# Mutating a nanobody against a MarR family regulator

The surface this nanobody covers is mostly helical, with exposed aromatic side chains set among arginines and other polar residues. It belongs to a MarR family DNA-binding transcriptional regulator from Raineyella. All structures and binding effects here are computed predictions, not measurements.

Target sequence: MIEQQSRPIGYWAKHLDTLINRAFEQALQDDDVTRRQWQVLSTLSWGGRSAESLHETLDAFRCDEGDSLDAAIKALEQRGWLVARDGILALTTAGETACEDLRQDVDKVRADMSRGISPEDFRIAVDTLQAMCDNLSPAHKD

Starting nanobody: QVQLVETGGGLVQPGGSLRLSCTASGFIFELYPMTWYRQAPGKQRELVAVIDEFIGITNYTDSVRGRFTISRDNTKNMVYLQMNSLKPEDTAVYYCNVYGSESWGQGTQVTVSS

Computed backbone of the complex, before any changes:
Amino acid sequence: MIEQQSRPIGYWAKHLDTLINRAFEQALQDDDVTRRQWQVLSTLSWGGRSAESLHETLDAFRCDEGDSLDAAIKALEQRGWLVARDGILALTTAGETACEDLRQDVDKVRADMSRGISPEDFRIAVDTLQAMCDNLSPAHKD
Amino acid sequence: QVQLVETGGGLVQPGGSLRLSCTASGFIFELYPMTWYRQAPGKQRELVAVIDEFIGITNYTDSVRGRFTISRDNTKNMVYLQMNSLKPEDTAVYYCNVYGSESWGQGTQVTVSS
Repeated sequence: MIEQQSRPIGYWAKHLDTLINRAFEQALQDDDVTRRQWQVLSTLSWGGRSAESLHETLDAFRCDEGDSLDAAIKALEQRGWLVARDGILALTTAGETACEDLRQDVDKVRADMSRGISPEDFRIAVDTLQAMCDNLSPAHKD
Repeated sequence: QVQLVETGGGLVQPGGSLRLSCTASGFIFELYPMTWYRQAPGKQRELVAVIDEFIGITNYTDSVRGRFTISRDNTKNMVYLQMNSLKPEDTAVYYCNVYGSESWGQGTQVTVSS
């Protein structure tokens, strides 16, 4: 049995990241939607974009190897949630409805995580973690 | 209670630039997408730009793409709209907003005229 002592900051950082990812994946589970598919849905919910523009935006961010943008787009097209028209990818009415439902589930994860935490305390926590990251990366540039 | 204060508007000639700022409070700023809207006289309020809360993904309405840039500073609870190559059709009151909020600020007037 592990002794119940104060855990170091690195344990909490890793544990929180694991819990956030698990909660997010569970929130998407009802519609069998991957994180990459959610990124596409949420981006297009704010307006249609060319495939090139979407790739430019989303490929610039890190993602897991099994999380291809092209595969996500194809899966969403096959479900009838997005359509390509004149070189523009856009959500269908079904896609807009699905995105709204998923966003409510995603918002619940954020509400649960921040429950009982003031905006000020949340900012302090984030700023502290960022400062630790900066201290360990002395060549950090913006 | 969500509060949004827009600044930086003004009168500018076509081809000019302005930078709008929005100070946000009353919520955990970094957890939500932030948006800019605009409303021209006699028209409905329209989405101009959005920046997401997760990795900074942006989107724009077609008429401003390539000319306007949305950005955010989570440490200051601020969102910005850099507006370049301004045109008379960009004349409007500009509002920032946060997803899911029915609270609006006063907006900031941008007037582009020769």

Numbering is sequential along each chain and follows no antibody scheme. Mutations are always in the nanobody, and each variant is built on and compared with the baseline, the best design so far.

1. In p.Thr58Arg/p.Tyr99Arg, the outgoing Thr58 hydrogen-bonds through its backbone to target Arg49, and Tyr99 in CDR3 rests against target Arg103. With both mutations, the target is predicted to find the nanobody a tighter partner, and this becomes the baseline. Arg99 forms salt bridges with target Glu100 and Asp107, which may offset the like charge of Arg103. Arg58 only grazes target Thr57 and Phe61. This variant alone cannot divide the credit.

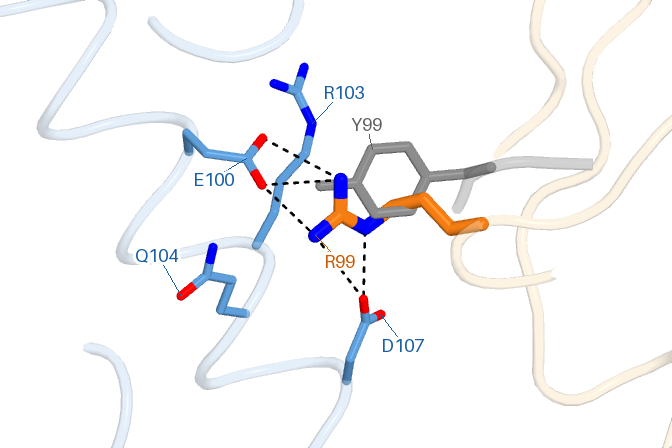
The p.Tyr99Arg site, with the old side chain in gray, the new one in orange, and target Glu100, Arg103 and Asp107 in blue. Each close-up shows one of several predicted models, with close polar atoms joined by dashes; only those that persist from model to model count as bonds in the text.

2. The mutation p.Ile28Trp enlarges a CDR1 residue lying against target Pro119 and Phe122. The modelled interaction is about the same, so the baseline stays. Tryptophan keeps those contacts, reaches target Ser114 and Ser118, and hydrogen-bonds to the backbone of Ile117. Extra contact need not bring a gain.

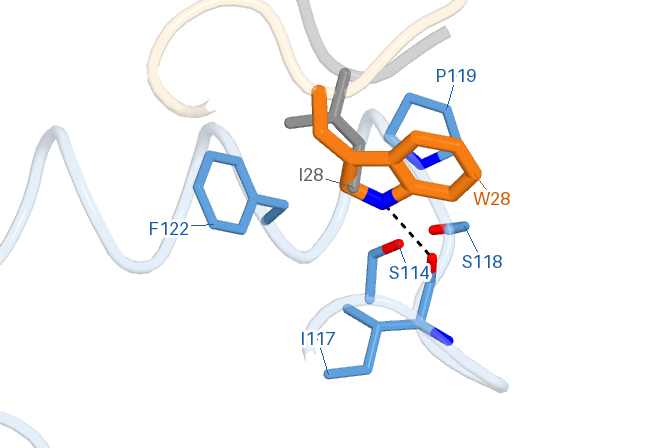
The p.Ile28Trp site with target Ser114, Ile117, Ser118, Pro119 and Phe122.

3. Ile57 in CDR2 sits against target Gln39 and Leu58, and p.Ile57Asn makes it polar. The change is predicted to hurt binding and is dropped. Asparagine hydrogen-bonds to target Thr43, which apparently does not repay the lost nonpolar packing.

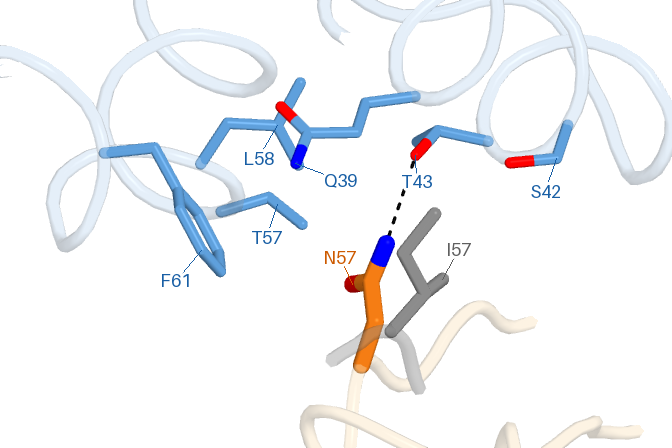
The p.Ile57Asn site with target Gln39, Thr43 and Leu58.

4. The pair p.Pro33Ala/p.Ile57Leu replaces a proline touching target Arg110 and the isoleucine touching target Gln39 and Leu58. Swapping these in is expected to leave a much weaker binder, so neither is kept. Ala33 makes no lasting contact, and Leu57 meets target Phe61 instead. Losing the proline's rigidity or the isoleucine's shape could be responsible.

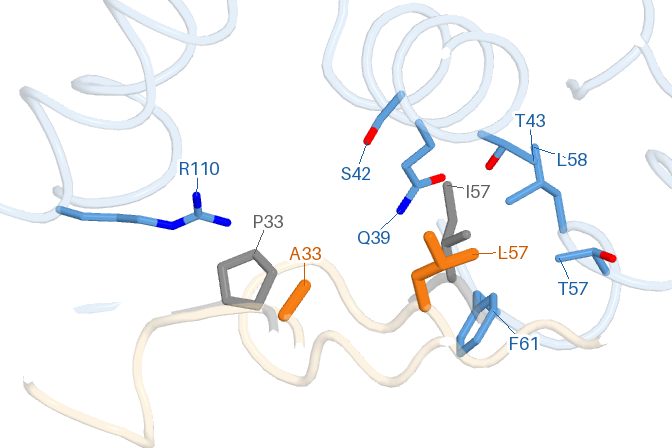
The p.Pro33Ala/p.Ile57Leu sites with target Gln39, Leu58, Phe61 and Arg110.

5. In p.Phe54Arg/p.Ile55Leu, the original Phe54 contacts target Phe24 and Arg110, while Ile55 contacts target Trp38. The variant is classed as affinity-enhancing in the prediction and becomes the baseline. Arg54 stays against Phe24, hydrogen-bonds to target Asn21, and uses its backbone to bond with target Arg35. Leu55 lies against Trp38 and target Gln39, with a backbone hydrogen bond to the latter. Together they seem to suit a patch mixing aromatic and polar groups.

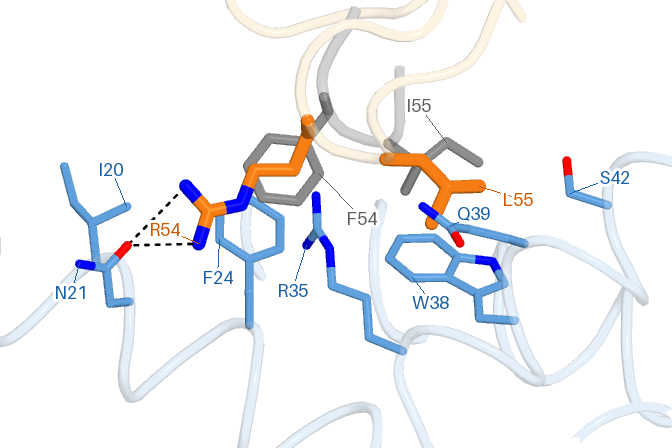
The p.Phe54Arg/p.Ile55Leu sites with target Asn21, Phe24, Arg35, Trp38 and Gln39.

6. The mutations p.Tyr32Ile/p.Asp52Glu both lie beside target Arg110, which Tyr32 leans on and Asp52 only brushes. The variant shows far poorer predicted binding and is discarded. Glu52 gains a salt bridge to Arg110, while Ile32 nearly loses touch with it. Either the missing ring or the longer acid may outweigh that bridge.

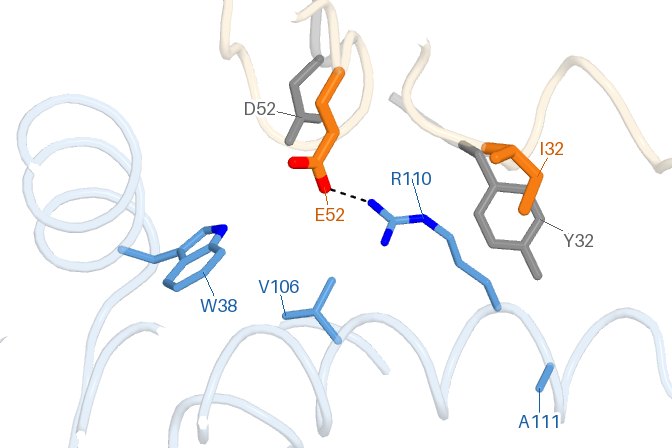
The p.Tyr32Ile/p.Asp52Glu sites with target Trp38, Val106 and Arg110.

7. Gly56 has only slight contact with target Arg35 and Phe61, and p.Gly56Tyr gives it a ring. With this mutation, the target is predicted to find a far looser partner, so glycine stays. Tyrosine makes no steady contact. Its neighbours Arg54 and Leu55 lose their backbone hydrogen bonds to the target, suggesting that the loop's shape depends on glycine.

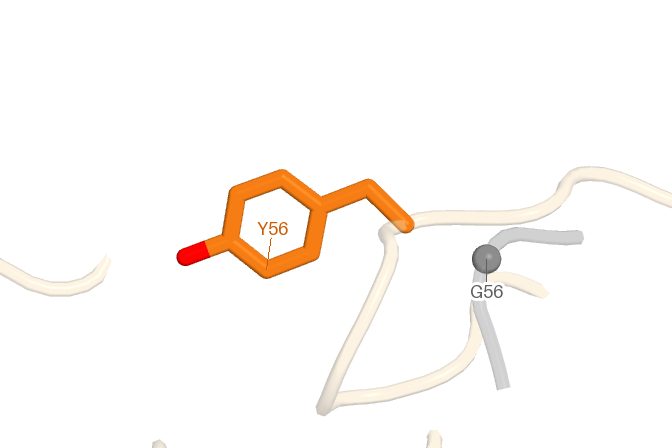
The p.Gly56Tyr site, with the old binder laid onto the new pose and no target residue close enough to draw.

8. The reversion p.Arg58Thr removes an arginine that skims target Thr57 and Phe61. The modelled interaction is greatly weakened, so Arg58 is retained. Threonine only skims target Arg49 and Thr57, and nanobody Leu55 loses its contact with target Trp38. Position 58 matters, perhaps indirectly, but its own contacts do not explain why.

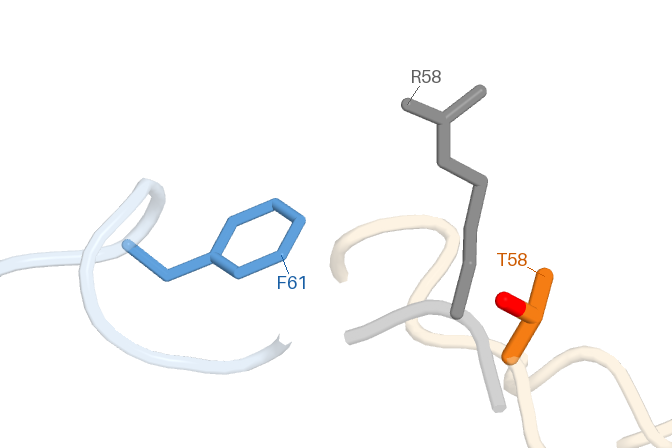
The p.Arg58Thr site with target Phe61.

9. In p.Glu30Leu/p.Ile57Glu, the outgoing Glu30 touches target Phe122 and Ile57 touches target Gln39. The change is computed to hurt binding and is not adopted. Leu30 still meets Phe122, while Glu57 contacts target Ser42 and forms a salt bridge with Arg103. Nanobody Leu55 and Asn59 lose hydrogen bonds to the target, so a disturbed CDR2 is a possible cause, though either mutation could contribute.

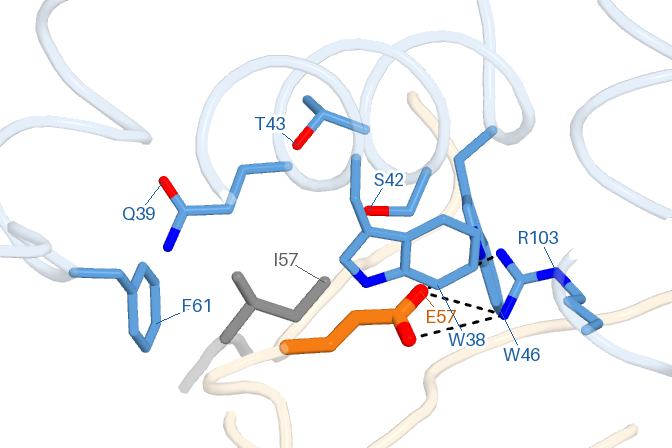
The p.Ile57Glu site with target Gln39, Ser42 and Arg103.

10. The mutation p.Gly56Arg puts a long, charged side chain where glycine grazes target Arg35 and Phe61. Swapping it in is expected to give a much weaker binder, and the baseline stands. Arginine does settle against Phe61. Since tyrosine also fares badly here, the loop probably needs glycine's small size or backbone freedom.

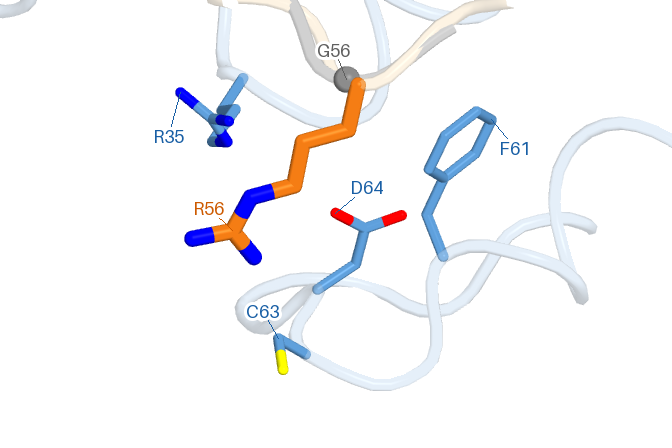
The p.Gly56Arg site with target Arg35, Phe61 and Asp64.

11. The reversion p.Arg99Tyr replaces the arginine that pairs with target Glu100 and Asp107 and lies along Arg103. It is classed as affinity-reducing in the prediction, so Arg99 remains. Tyrosine keeps only the Arg103 contact, suggesting that the nearby acids favor a positive charge in this baseline.

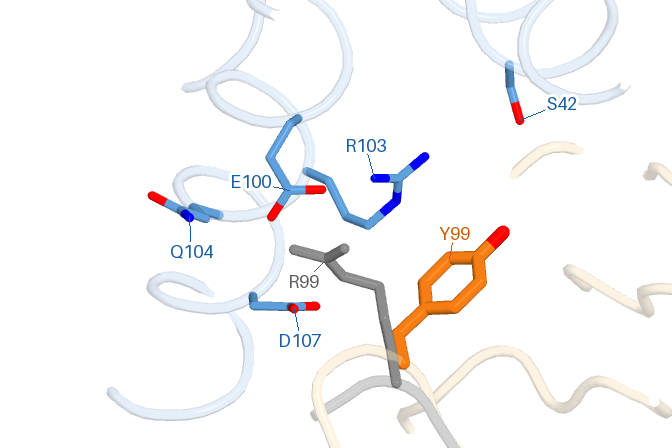
The p.Arg99Tyr site with target Glu100, Arg103 and Asp107.

12. Asp52 makes marginal contact with target Arg110, and p.Asp52Gln lengthens and neutralizes it. The variant shows much poorer computed binding and is set aside. Glutamine only brushes target Trp38, Val106 and Arg110, while nanobody Arg54 and Leu55 pick up new partners. The short aspartate may help position the loop, which would also fit the glutamate result in variant 6.

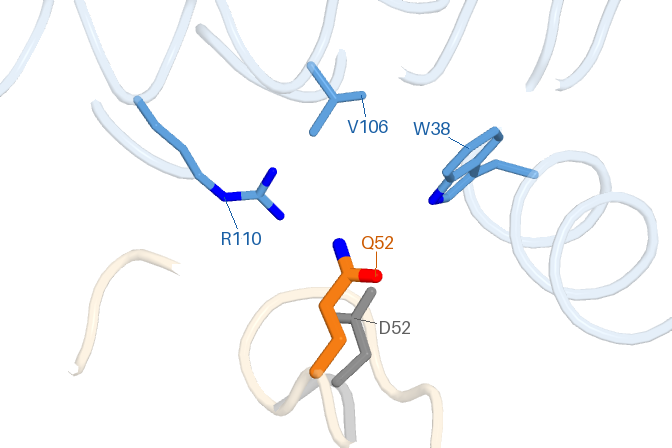
The p.Asp52Gln site with target Trp38, Val106 and Arg110.

13. The mutation p.Asn59Val replaces a residue that hydrogen-bonds to target Arg49 and the backbone of Thr43, and touches target Trp46. With valine, the target is predicted to find a tighter partner, and this becomes the baseline. Val59 simply rests against Thr43. Elsewhere, nanobody Thr35 meets Trp46 and nanobody Asp62 bonds to target Ser53, while Arg99 gives up its salt bridges. A compact nonpolar residue may let this face seat better.

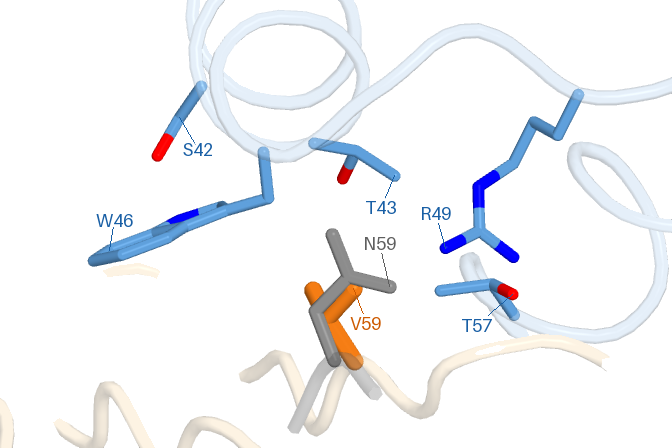
The p.Asn59Val site with target Thr43, Trp46 and Arg49.

14. In p.Arg54Ile/p.Gly56Tyr, the outgoing Arg54 engages target Asn21, Phe24 and Arg35, while Gly56 grazes Arg35. The modelled interaction is greatly weakened, and neither mutation is kept. Ile54 retains the Phe24 contact and the backbone bond to Arg35 but cannot bond to Asn21. Tyr56 scarcely reaches target Phe61 and Arg62. Because Tyr56 is costly alone in variant 7, this says little about isoleucine.

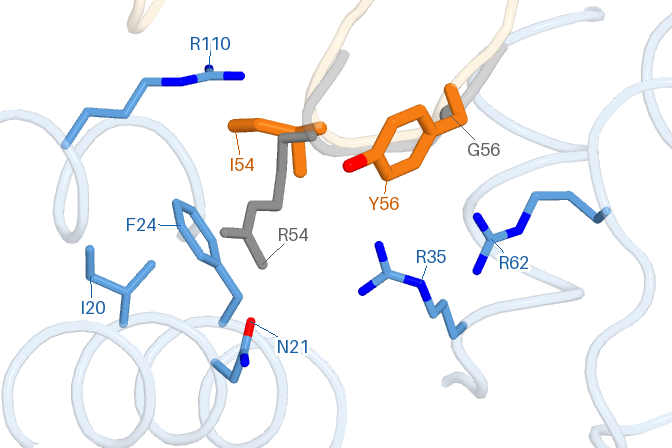
The p.Arg54Ile/p.Gly56Tyr sites with target Asn21, Phe24, Arg35 and Arg62.

15. The pair p.Val50Trp/p.Arg58Tyr replaces a valine against target Trp46 and an arginine just within reach of target Thr57. The change is predicted to be roughly neutral for binding, leaving the baseline in place. Trp50 contacts target Ser42 and Trp46, and Tyr58 lies against target Phe61. Arginine is therefore not the only workable residue at 58, at least alongside Trp50.

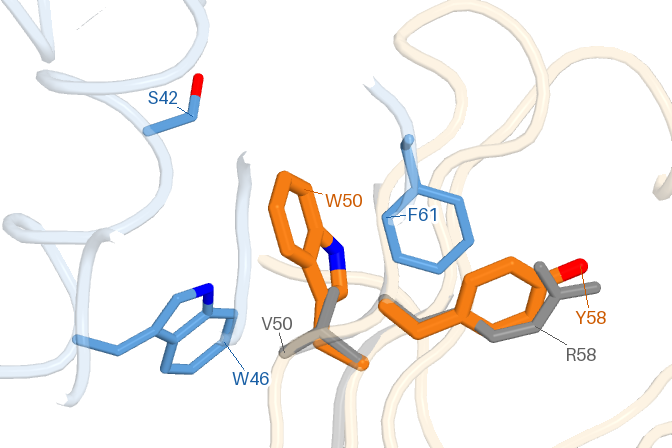
The p.Val50Trp/p.Arg58Tyr sites with target Ser42, Trp46 and Phe61.

16. Leu55 nestles against target Trp38 and Gln39, with backbone hydrogen bonds to Arg35 and Gln39, and p.Leu55Thr makes it smaller and polar. Swapping in threonine is expected to leave a much weaker binder, so leucine stays. Thr55 only grazes target Phe61, and nanobody Arg54 loses its bond to Arg35. A larger hydrophobic side chain probably anchors this loop.

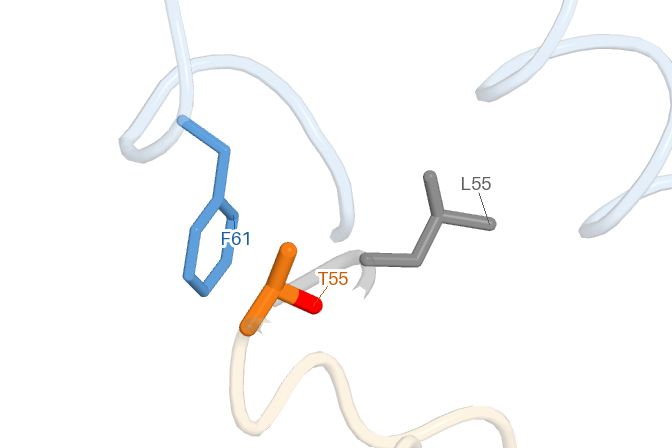
The p.Leu55Thr site with target Phe61, the old binder laid onto the new pose.

17. In p.Phe27His/p.Val59Leu, the original Phe27 lightly touches target Pro119 and Val59 meets target Thr43. The variant is classed as strongly affinity-reducing in the prediction and is dropped. His27 has no steady contact, while Leu59 reaches Thr43 and target Trp46 and Thr57. The pose shifts, and CDR1 loses contacts with target Arg110, Met113 and Phe122. Either mutation could cause that shift.

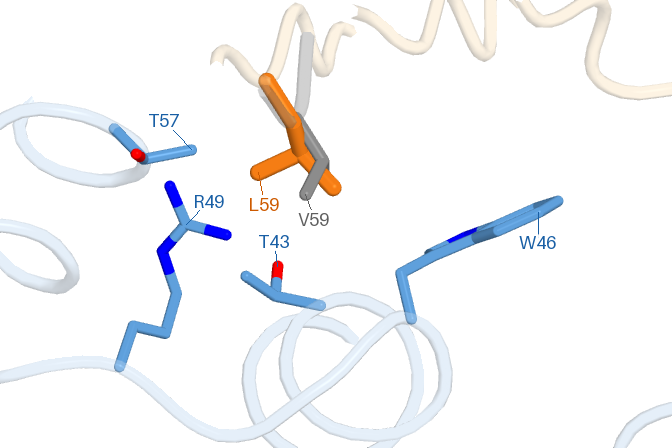
The p.Val59Leu site with target Thr43, Trp46 and Thr57.

The best design is variant 13, which carries p.Phe54Arg/p.Ile55Leu/p.Thr58Arg/p.Asn59Val/p.Tyr99Arg. It is predicted to bind far better than the starting nanobody, and its interface is modelled with confidence.

Final nanobody: QVQLVETGGGLVQPGGSLRLSCTASGFIFELYPMTWYRQAPGKQRELVAVIDERLGIRVYTDSVRGRFTISRDNTKNMVYLQMNSLKPEDTAVYYCNVRGSESWGQGTQVTVSS

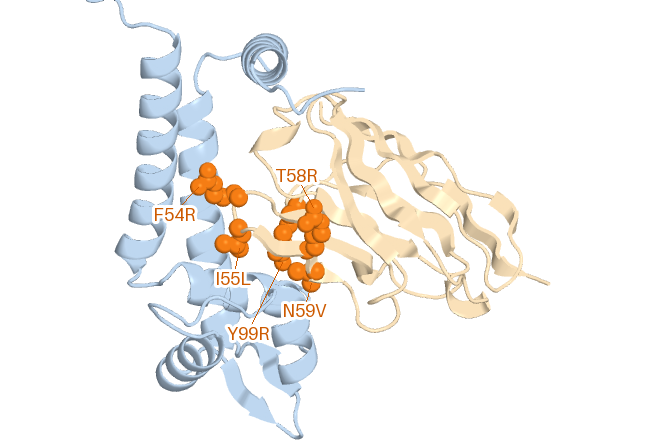
The final complex, with the target pale blue, the binder pale orange, and side chains that differ from the start as orange spheres.

For this target, the predictions favor an interface built around CDR2. They favor hydrophobic side chains at nanobody positions 55, 57 and 59: leucine against target Trp38 and Gln39, isoleucine against Gln39 and Leu58, and compact valine against Thr43. Arg54 suits target Asn21 and Phe24, although its benefit is not separated from that of Leu55. Arginine is preferred to threonine at 58 and to tyrosine at 99, where it ends up beside target Ser45, Trp46 and Arg103. Nanobody Ile28, Glu30, Leu31 and Tyr32 cover the target patch of Arg110, Met113, Pro119 and Phe122, and nanobody Thr35, Leu47 and Val50 surround target Trp46.

The predictions argue against bulky replacements for Gly56, longer side chains in place of Asp52, and small polar residues at 55 or 57. Extra aromatic bulk at 28, or at 50 and 58 together, brings no clear gain. A new hydrogen bond or salt bridge is not enough by itself, so check what the rest of the loop gives up to make it.